# Mutations in a minibinder against XisI

The target is the XisI protein from Cyanophyceae.

Target sequence: MDKLDCYRQYLEKLLIKYSEVAPNSGEIEVQAIIDRERDRYLIMDVGWQGNRRIHSCTMHFDLKDGKIWIQENATEAEPGRELVEMGVAREDIILGFQIPYVRAYTDFGVA

Starting binder sequence: HVDERAVRRSFSRYSNELYRRVSQDVFVRALEAAYRYKDDPAALEAAAEELGLSPEDAELFFGIAELIRIIEAAQ

In silico complex, binder last:
């Protein structure tokens, strides 16, 4: 199994884990969106809390140019570290929501 | 002896938490100020006040500046 197929498997496992940790609550659905063909991996909260519309991305990963881009993390979780523990090289993880020059100070890659 | 991996993890945790707590505009400006003024405590305090950071957000901001300074000194 090549490296990118492994990365896809890790991302899918991560999404399933986090969609199960934040279970559906009444009128709010937690959606794990897995597009292996285009390598887009998202978790969305969708619904209503009373009269308040809930439509937000809590996690977003892209696999592009051989690297895992963490495009959004609105949680206290550390998905980059979990990916390293699964077998992803640190230099292959990019904190996409971080300012490009700031990435040089993180414990991950710079792109 | 500086444990660079641990320091970089702390930087990631502090900057990610600030990202979640403030607007994108404040986040960008805070990171620029932390980078620019990491060696100037008075300028950092002035920047935190100008940015309107809560005490908790200011602690993250000061920590980010300190961690940048430590990382750069280790290189």
């Amino acid at each position: 199994m090549d490296k990118l197929d492994c990365y896809r498997q890790y991302l899918e496992k991560l999404l399933i884990k986090y969609s199960e940790v934040a279970p559906n609550s009444g009128e709010i659905e937690v959606q794990a969106i897995i597009d292996r063909e285009r390598d887009r991996y998202l978790i969305m909260d969708v619904g209503w809390q009373g009269n308040r519309r809930i439509h937000s991305c809590t996690m977003h990963f892209d696999l592009k140019d051989g690297k895992i881009w963490i495009q959004e993390n609105a949680t206290e979780a550390e998905p980059g570290r979990e990916l390293v523990e699964m077998g992803v090289a640190r230099e292959d993880i990019i904190l996409g929501f971080q300012i490009p020059y700031v990435r040089a100070y993180t414990d991950f890659g710079v792109a | 002896h500086v444990d660079e991996r641990a320091v970089r993890r702390s930087f990631s945790r502090y900057s990610n938490e600030l990202y979640r707590r403030v607007s994108q505009d404040v986040f960008v400006r805070a990171l620029e100020a932390a980078y620019r003024y990491k060696d100037d405590p008075a300028a950092l305090e002035a920047a935190a006040e100008e940015l309107g950071l809560s005490p908790e957000d200011a602690e993250l901001f000061f920590g980010i500046a300190e961690l940048i300074r430590i990382i750069e000194a280790a290189q």

All structures and effects on binding described here are computed predictions, not measurements.

## 1. R8N/R9N/S15Y

The R8N/R9N/S15Y variant is predicted to bind far less strongly than the baseline, the best design so far, which here is the starting binder. In the baseline's first helix, R8 hydrogen-bonds to the backbone of target A104 and T106, R9 forms a salt bridge with target E78, and S15 hydrogen-bonds to target Q98. The variant has no reliable pose, and the loss cannot be assigned to one mutation.

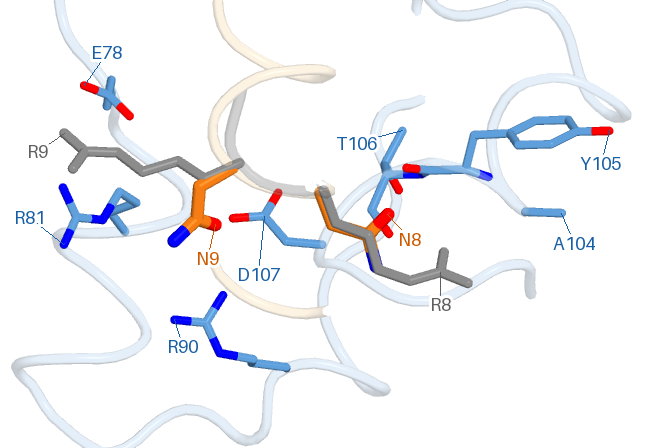
R8N/R9N overlaid on the baseline pose near target E78, R81 and A104 to D107, with old side chains gray, new ones orange and target residues blue. Throughout, dashed lines are the polar contacts of just the one model drawn; the description keeps to bonds found in a majority of the models.

## 2. R8Y

With R8Y alone, predicted binding drops sharply, and no dependable complex emerges. Besides its hydrogen bonds, the arginine lies against target Y105, T106 and D107. A rigid, neutral tyrosine probably cannot replace a flexible side chain tipped with several hydrogen-bond donors.

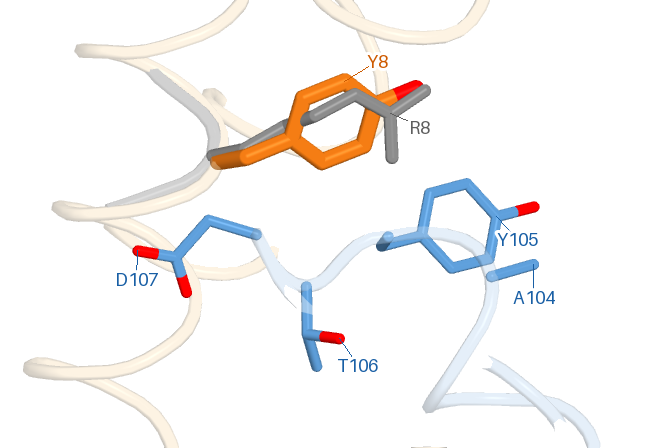
R8Y overlaid on the baseline pose beside target A104 to D107.

## 3. F11I/Y19Q/I71T

The F11I/Y19Q/I71T variant may well bind much less tightly than the baseline, as the model cannot place it with confidence. Binder F11 normally packs against target V102, Y105 and T106, Y19 against target E72 and F97, and I71 against target Y105. All three replacements are smaller, so lost packing is a plausible cause.

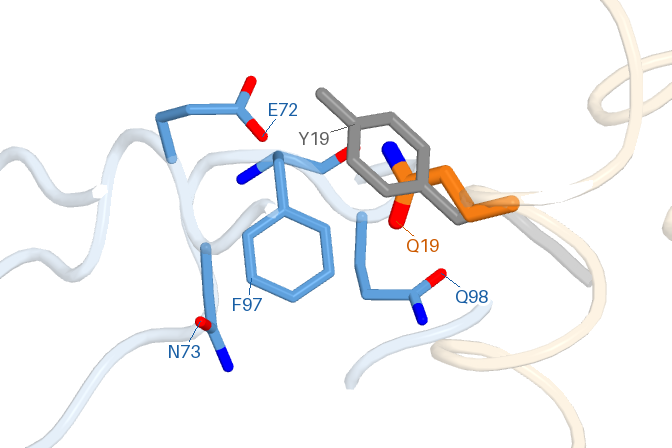
Y19Q overlaid on the baseline pose near target E72 and F97.

## 4. N16L/I68Q/E72A

N16L/I68Q/E72A is expected to make the binder far inferior to the baseline, and its pose is uncertain. Leucine cannot reproduce the hydrogen bond from N16 to target Q98. In the fourth helix, binder I68 and E72 both touch target Y105, so making one polar and shortening the other may weaken that contact too.

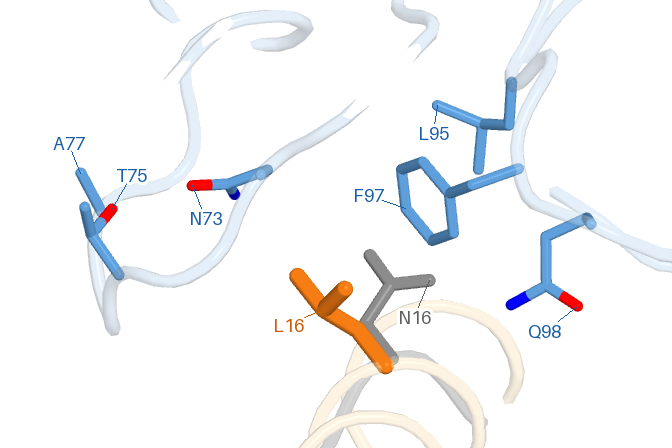
N16L overlaid on the baseline pose near target F97 and Q98.

## 5. F11W

The F11W variant's predicted grip is much looser than the baseline's, with no trustworthy pose. Tryptophan preserves aromatic character but adds bulk, which suggests that the space between target V102, Y105 and T106 fits a single ring better.

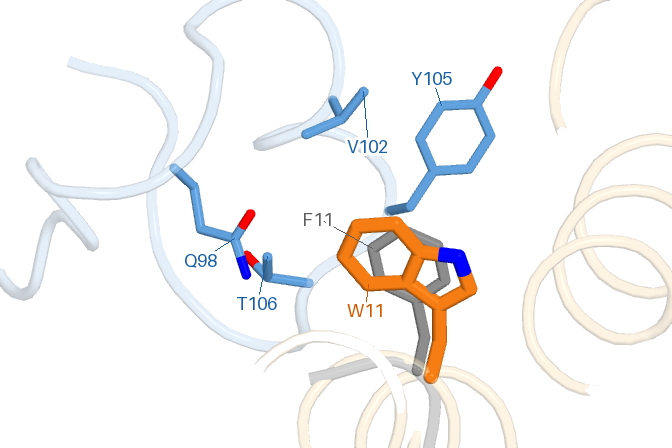
F11W beside target V102, Y105 and T106.

## 6. R8W/R9D/L31V

According to the prediction, R8W/R9D/L31V binds far worse than the baseline and does not dock reliably. It again removes binder R8, and it puts a negative charge where R9 pairs with the acidic target E78. Valine also shortens the second-helix side chain that rests on target I99 and V102. Any of these could contribute.

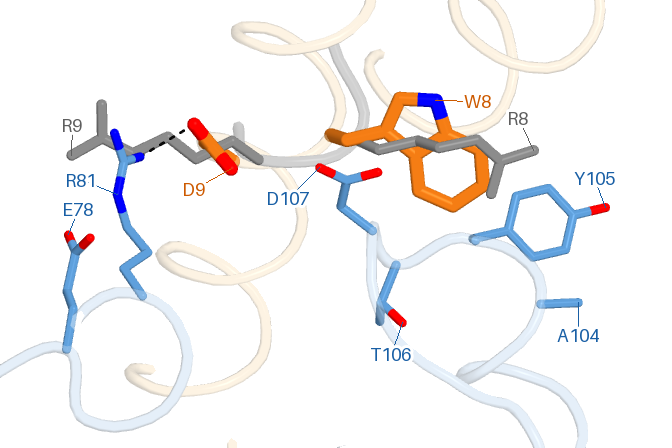
R8W/R9D near target E78, R81 and A104 to D107.

## 7. S12D/N16G/Y19K

The S12D/N16G/Y19K variant appears in the model to bind far less strongly, with no well-defined pose. In the baseline, S12 hydrogen-bonds to target D107, N16 to target Q98 and Y19 to target E72. Losing the Y19 ring from target F97 is one possible cause, but the three effects are not separable.

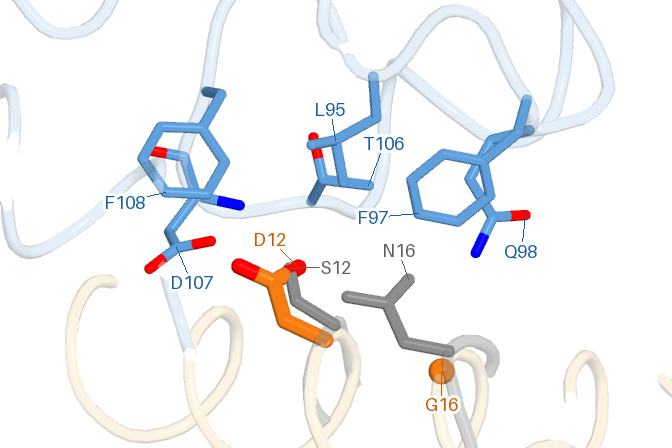
S12D/N16G overlaid on the baseline pose near target F97, Q98 and D107.

## 8. R8H/F27E/E32V

Introducing R8H/F27E/E32V sends predicted binding steeply down. Binder H8 hydrogen-bonds to the backbone of target Y105 and T106 but not A104. In the second helix, E27 gives up phenylalanine's packing on target I99 and only grazes Q98, while V32 lacks the backbone hydrogen bond that E32 makes with target Y101. Binder S15 also loses its bond to target Q98, so the damage seems distributed.

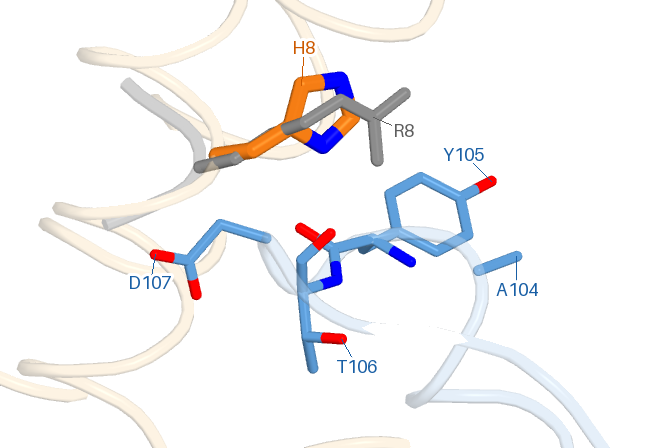
R8H beside target A104 to D107.

## 9. R9W/Y19V/E32M

The R9W/Y19V/E32M variant may well bind far less tightly, since the prediction yields no convincing complex. Tryptophan cannot form the salt bridge to target E78, and valine offers neither a ring for target F97 nor a hydroxyl for target E72. The baseline bond from binder E32 to target Y101 uses the backbone, so methionine's effect is harder to infer.

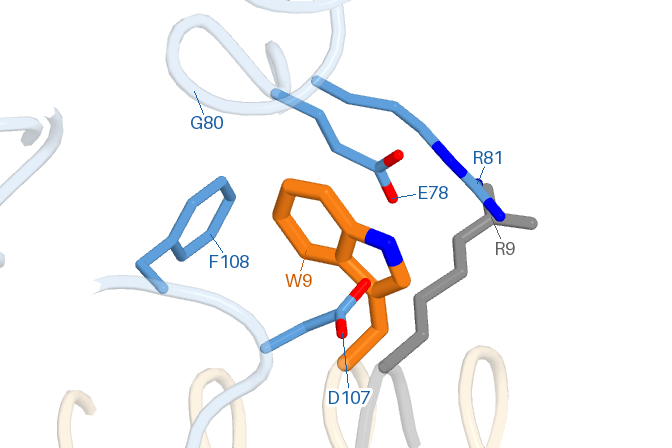
R9W near target E78 and R81.

## 10. R8Q

R8Q presumably leaves the binder far inferior in predicted binding, and its placement is unreliable. Glutamine can donate hydrogen bonds, but it is shorter than arginine and uncharged. Polarity alone therefore seems insufficient at the backbone of target A104 and T106.

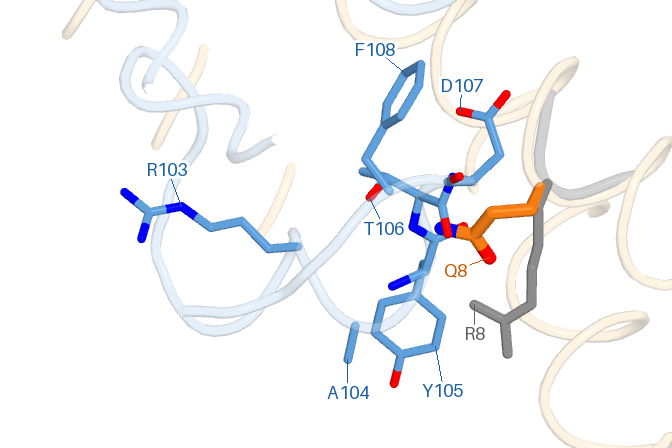
R8Q overlaid on the baseline pose beside target R103 to F108.

## 11. R5Y

The R5Y variant's modelled grip is about as tight as the baseline's, and the mutation is not retained. Binder R5 sits against target R90, a like charge. Tyrosine removes that pairing, hydrogen-bonds to R90 and also touches target D107. These apparently favorable contacts do not explain the unchanged outcome.

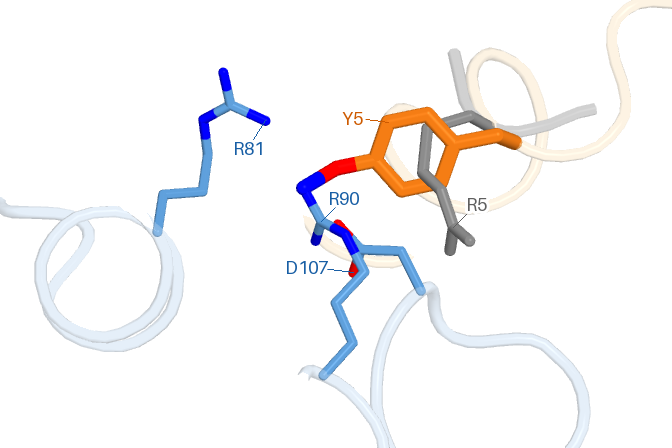
R5Y near target R81, R90 and D107.

## 12. L31Q

According to the prediction, L31Q binds better than the baseline and becomes the new baseline. Leucine in the second helix packs against target I99 and V102. Glutamine gives up V102, stays against I99 and adds a hydrogen bond to target Q98. The gain plausibly comes from a side chain long enough to cover a nonpolar residue while pairing with a polar neighbor.

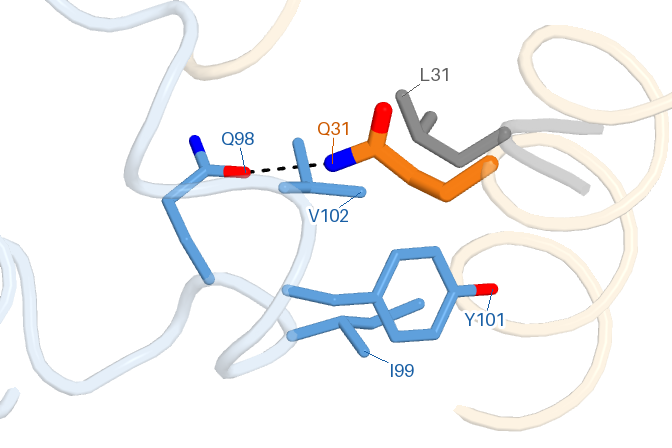
L31Q near target Q98, I99 and V102.

## 13. R8L

The R8L variant is predicted to bind much less strongly than the L31Q baseline. Leucine packs against target Y105, T106 and D107, but the hydrogen bonds to the A104 and T106 backbone disappear. Together with R8Y and R8Q, this suggests that the site needs arginine's combination of reach, charge and donors.

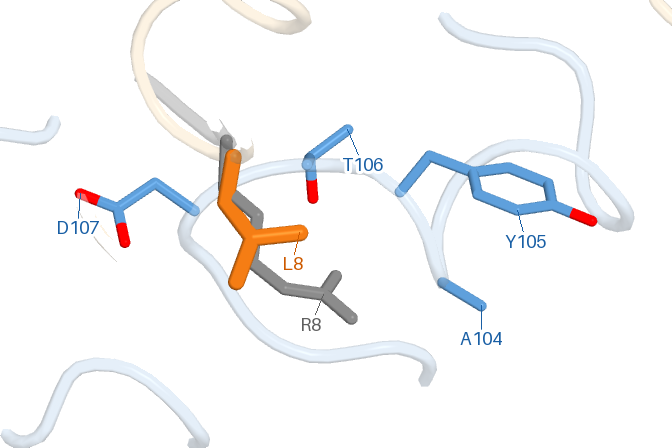
R8L beside target A104 to D107.

## 14. R9N/Y19F/E72Q

With R9N/Y19F/E72Q, computed binding falls a long way. Binder N9 trades the salt bridge with target E78 for a hydrogen bond to target D107. F19 keeps its packing but lacks the hydroxyl that bonds to target E72, whereas binder Q72 preserves the contacts with target Y105. Elsewhere, binder F27 gains contact with target F97 and N16 loses its bond to target Q98. The lost polar interactions are the likeliest cause.

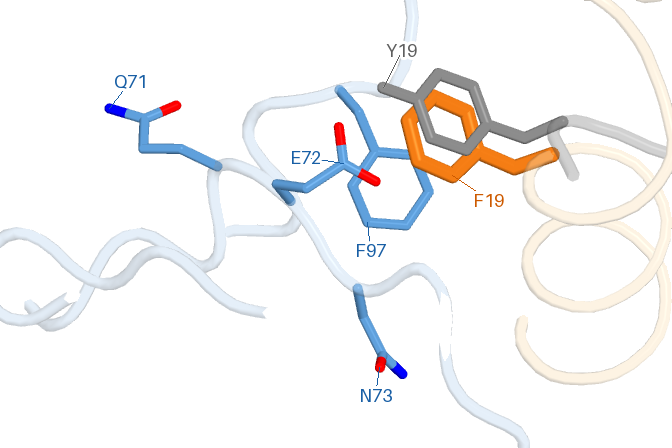
Y19F beside target E72 and F97.

## 15. N16Q/V22N/Y35H

The N16Q/V22N/Y35H variant may well bind more tightly in the prediction, and all three mutations enter the baseline. The longer Q16 leaves target F97 and Q98 and hydrogen-bonds to N73 and the backbone of T75 and A77. In the second helix, H35 keeps tyrosine's packing on target Y101 and Y105 and adds a hydrogen bond to Y105. Binder R20 exchanges its bond to the target T75 backbone for a salt bridge with E76, while loop position 22 has no stable target contact before or after. The new polar contacts could explain the gain, but no mutation is isolated.

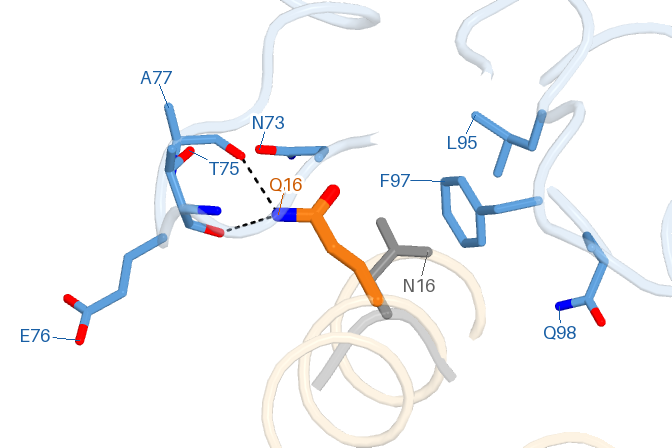
N16Q near target N73, T75, A77, F97 and Q98.

## 16. A30V

A30V is expected to leave the binder on par with the baseline and is not kept. Neither alanine nor valine at this second-helix position touches the target consistently, which fits the neutral result.

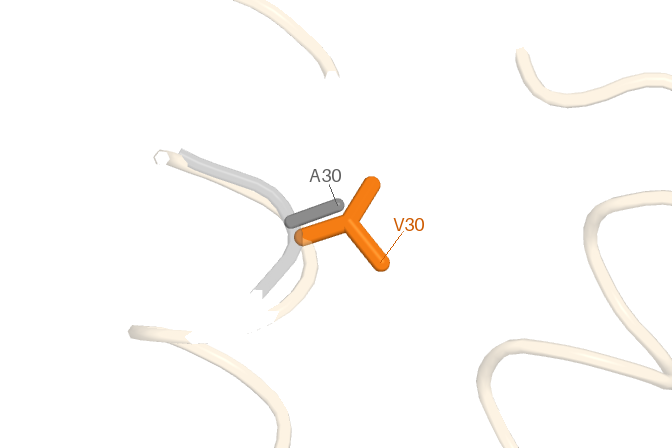
A30V, with no target residue close enough to be drawn.

## 17. R9K/F27P/E72A

The R9K/F27P/E72A variant's predicted grip is far looser than before. Binder K9 loses the salt bridge to target E78 yet stays near the like-charged target R81, and A72 no longer reaches target Y105. P27 drops phenylalanine's faint contacts with target F97 and Q98 and may distort the second helix. There, Q31 touches target V102 but loses its bond to Q98. Several losses thus coincide.

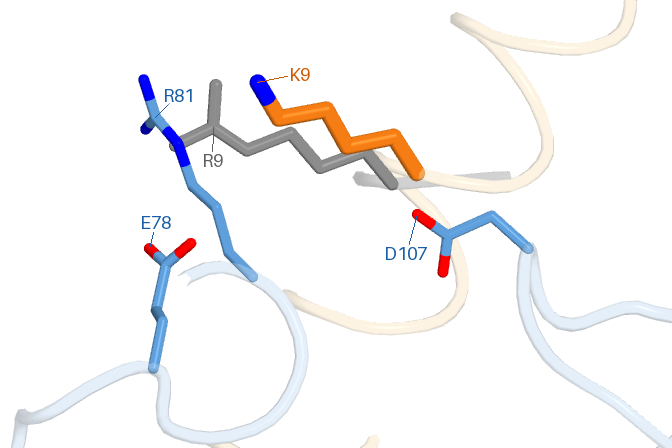
R9K near target E78, R81 and D107.

## 18. S12N/Q16G/V28T

According to the prediction, S12N/Q16G/V28T binds about as well as the baseline, which stays in place. Glycine abandons all of Q16's contacts, binder R20 loses its salt bridge to target E76, and R13 leaves target E78. However, N12 keeps a bond to the target D107 backbone and packs along T106 to F108. Binder T28 still touches target I99, E32 joins it, and F27 settles against target F97 and Q98. Either this packing compensates or Q16's bonds matter less than they appear to.

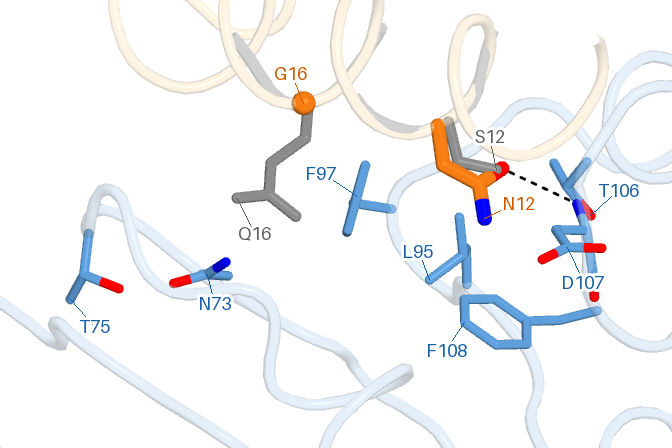
S12N/Q16G near target N73, T75 and T106 to F108.

## 19. S12D/S15T/E50R

The S12D/S15T/E50R variant is predicted to bind more strongly and replaces the baseline. Binder D12 loses serine's bond to the target D107 side chain, keeps the backbone bond and packs against target T106. T15 only brushes target Q98 instead of bonding to it, and position 50, in the third helix, remains without lasting target contact. The gain may be indirect, as binder R5 now forms a salt bridge with target D107, and R8 adds packing and a backbone hydrogen bond at target Y105. S12D also appears in the much weaker prediction for design 7, so it cannot be credited alone.

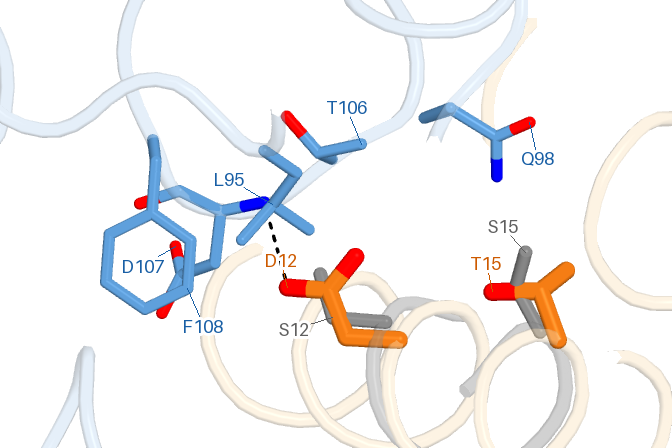
S12D/S15T near target Q98, T106 and D107.

## The best design

Design 19 is the best overall, carrying S12D/S15T/N16Q/V22N/L31Q/Y35H/E50R. It has a confidently modelled interface and is predicted to bind far better than the starting binder.

Final binder sequence: HVDERAVRRSFDRYTQELYRRNSQDVFVRAQEAAHRYKDDPAALEAAAERLGLSPEDAELFFGIAELIRIIEAAQ

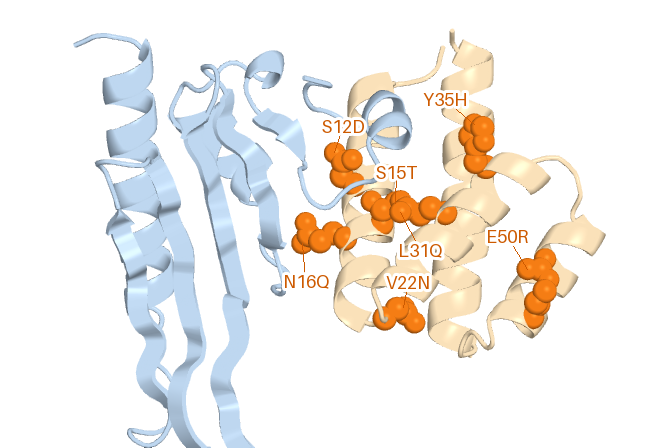
The final complex, with the target pale blue, the binder pale orange and side chains that differ from the start as orange spheres.

## What the predictions favor

The clearest preferences are in the binder's first helix: arginine at position 8 for the backbone of target A104 to T106, and phenylalanine over tryptophan at 11, against target V102, Y105 and T106. Arginine at 9 for target E78 and tyrosine at 19 for target E72 and F97 also appear valuable, although both are replaced only in combinations.

In the second helix, the predictions favor glutamine at 31, covering target I99 while bonding to Q98. Binder H35, I68, I71 and E72 surround target Y105 with packing and hydrogen bonds. Glutamine at 16 and aspartate at 12 suit the target's T75 to A77 and T106 to D107 stretches, though their individual contributions are unresolved. Positions 5 and 30 tolerate the substitutions tried.

The predictions argue against replacing binder R8, enlarging F11, removing the salt bridge at R9 or the hydroxyl at Y19, and trimming the side chains around target Y105.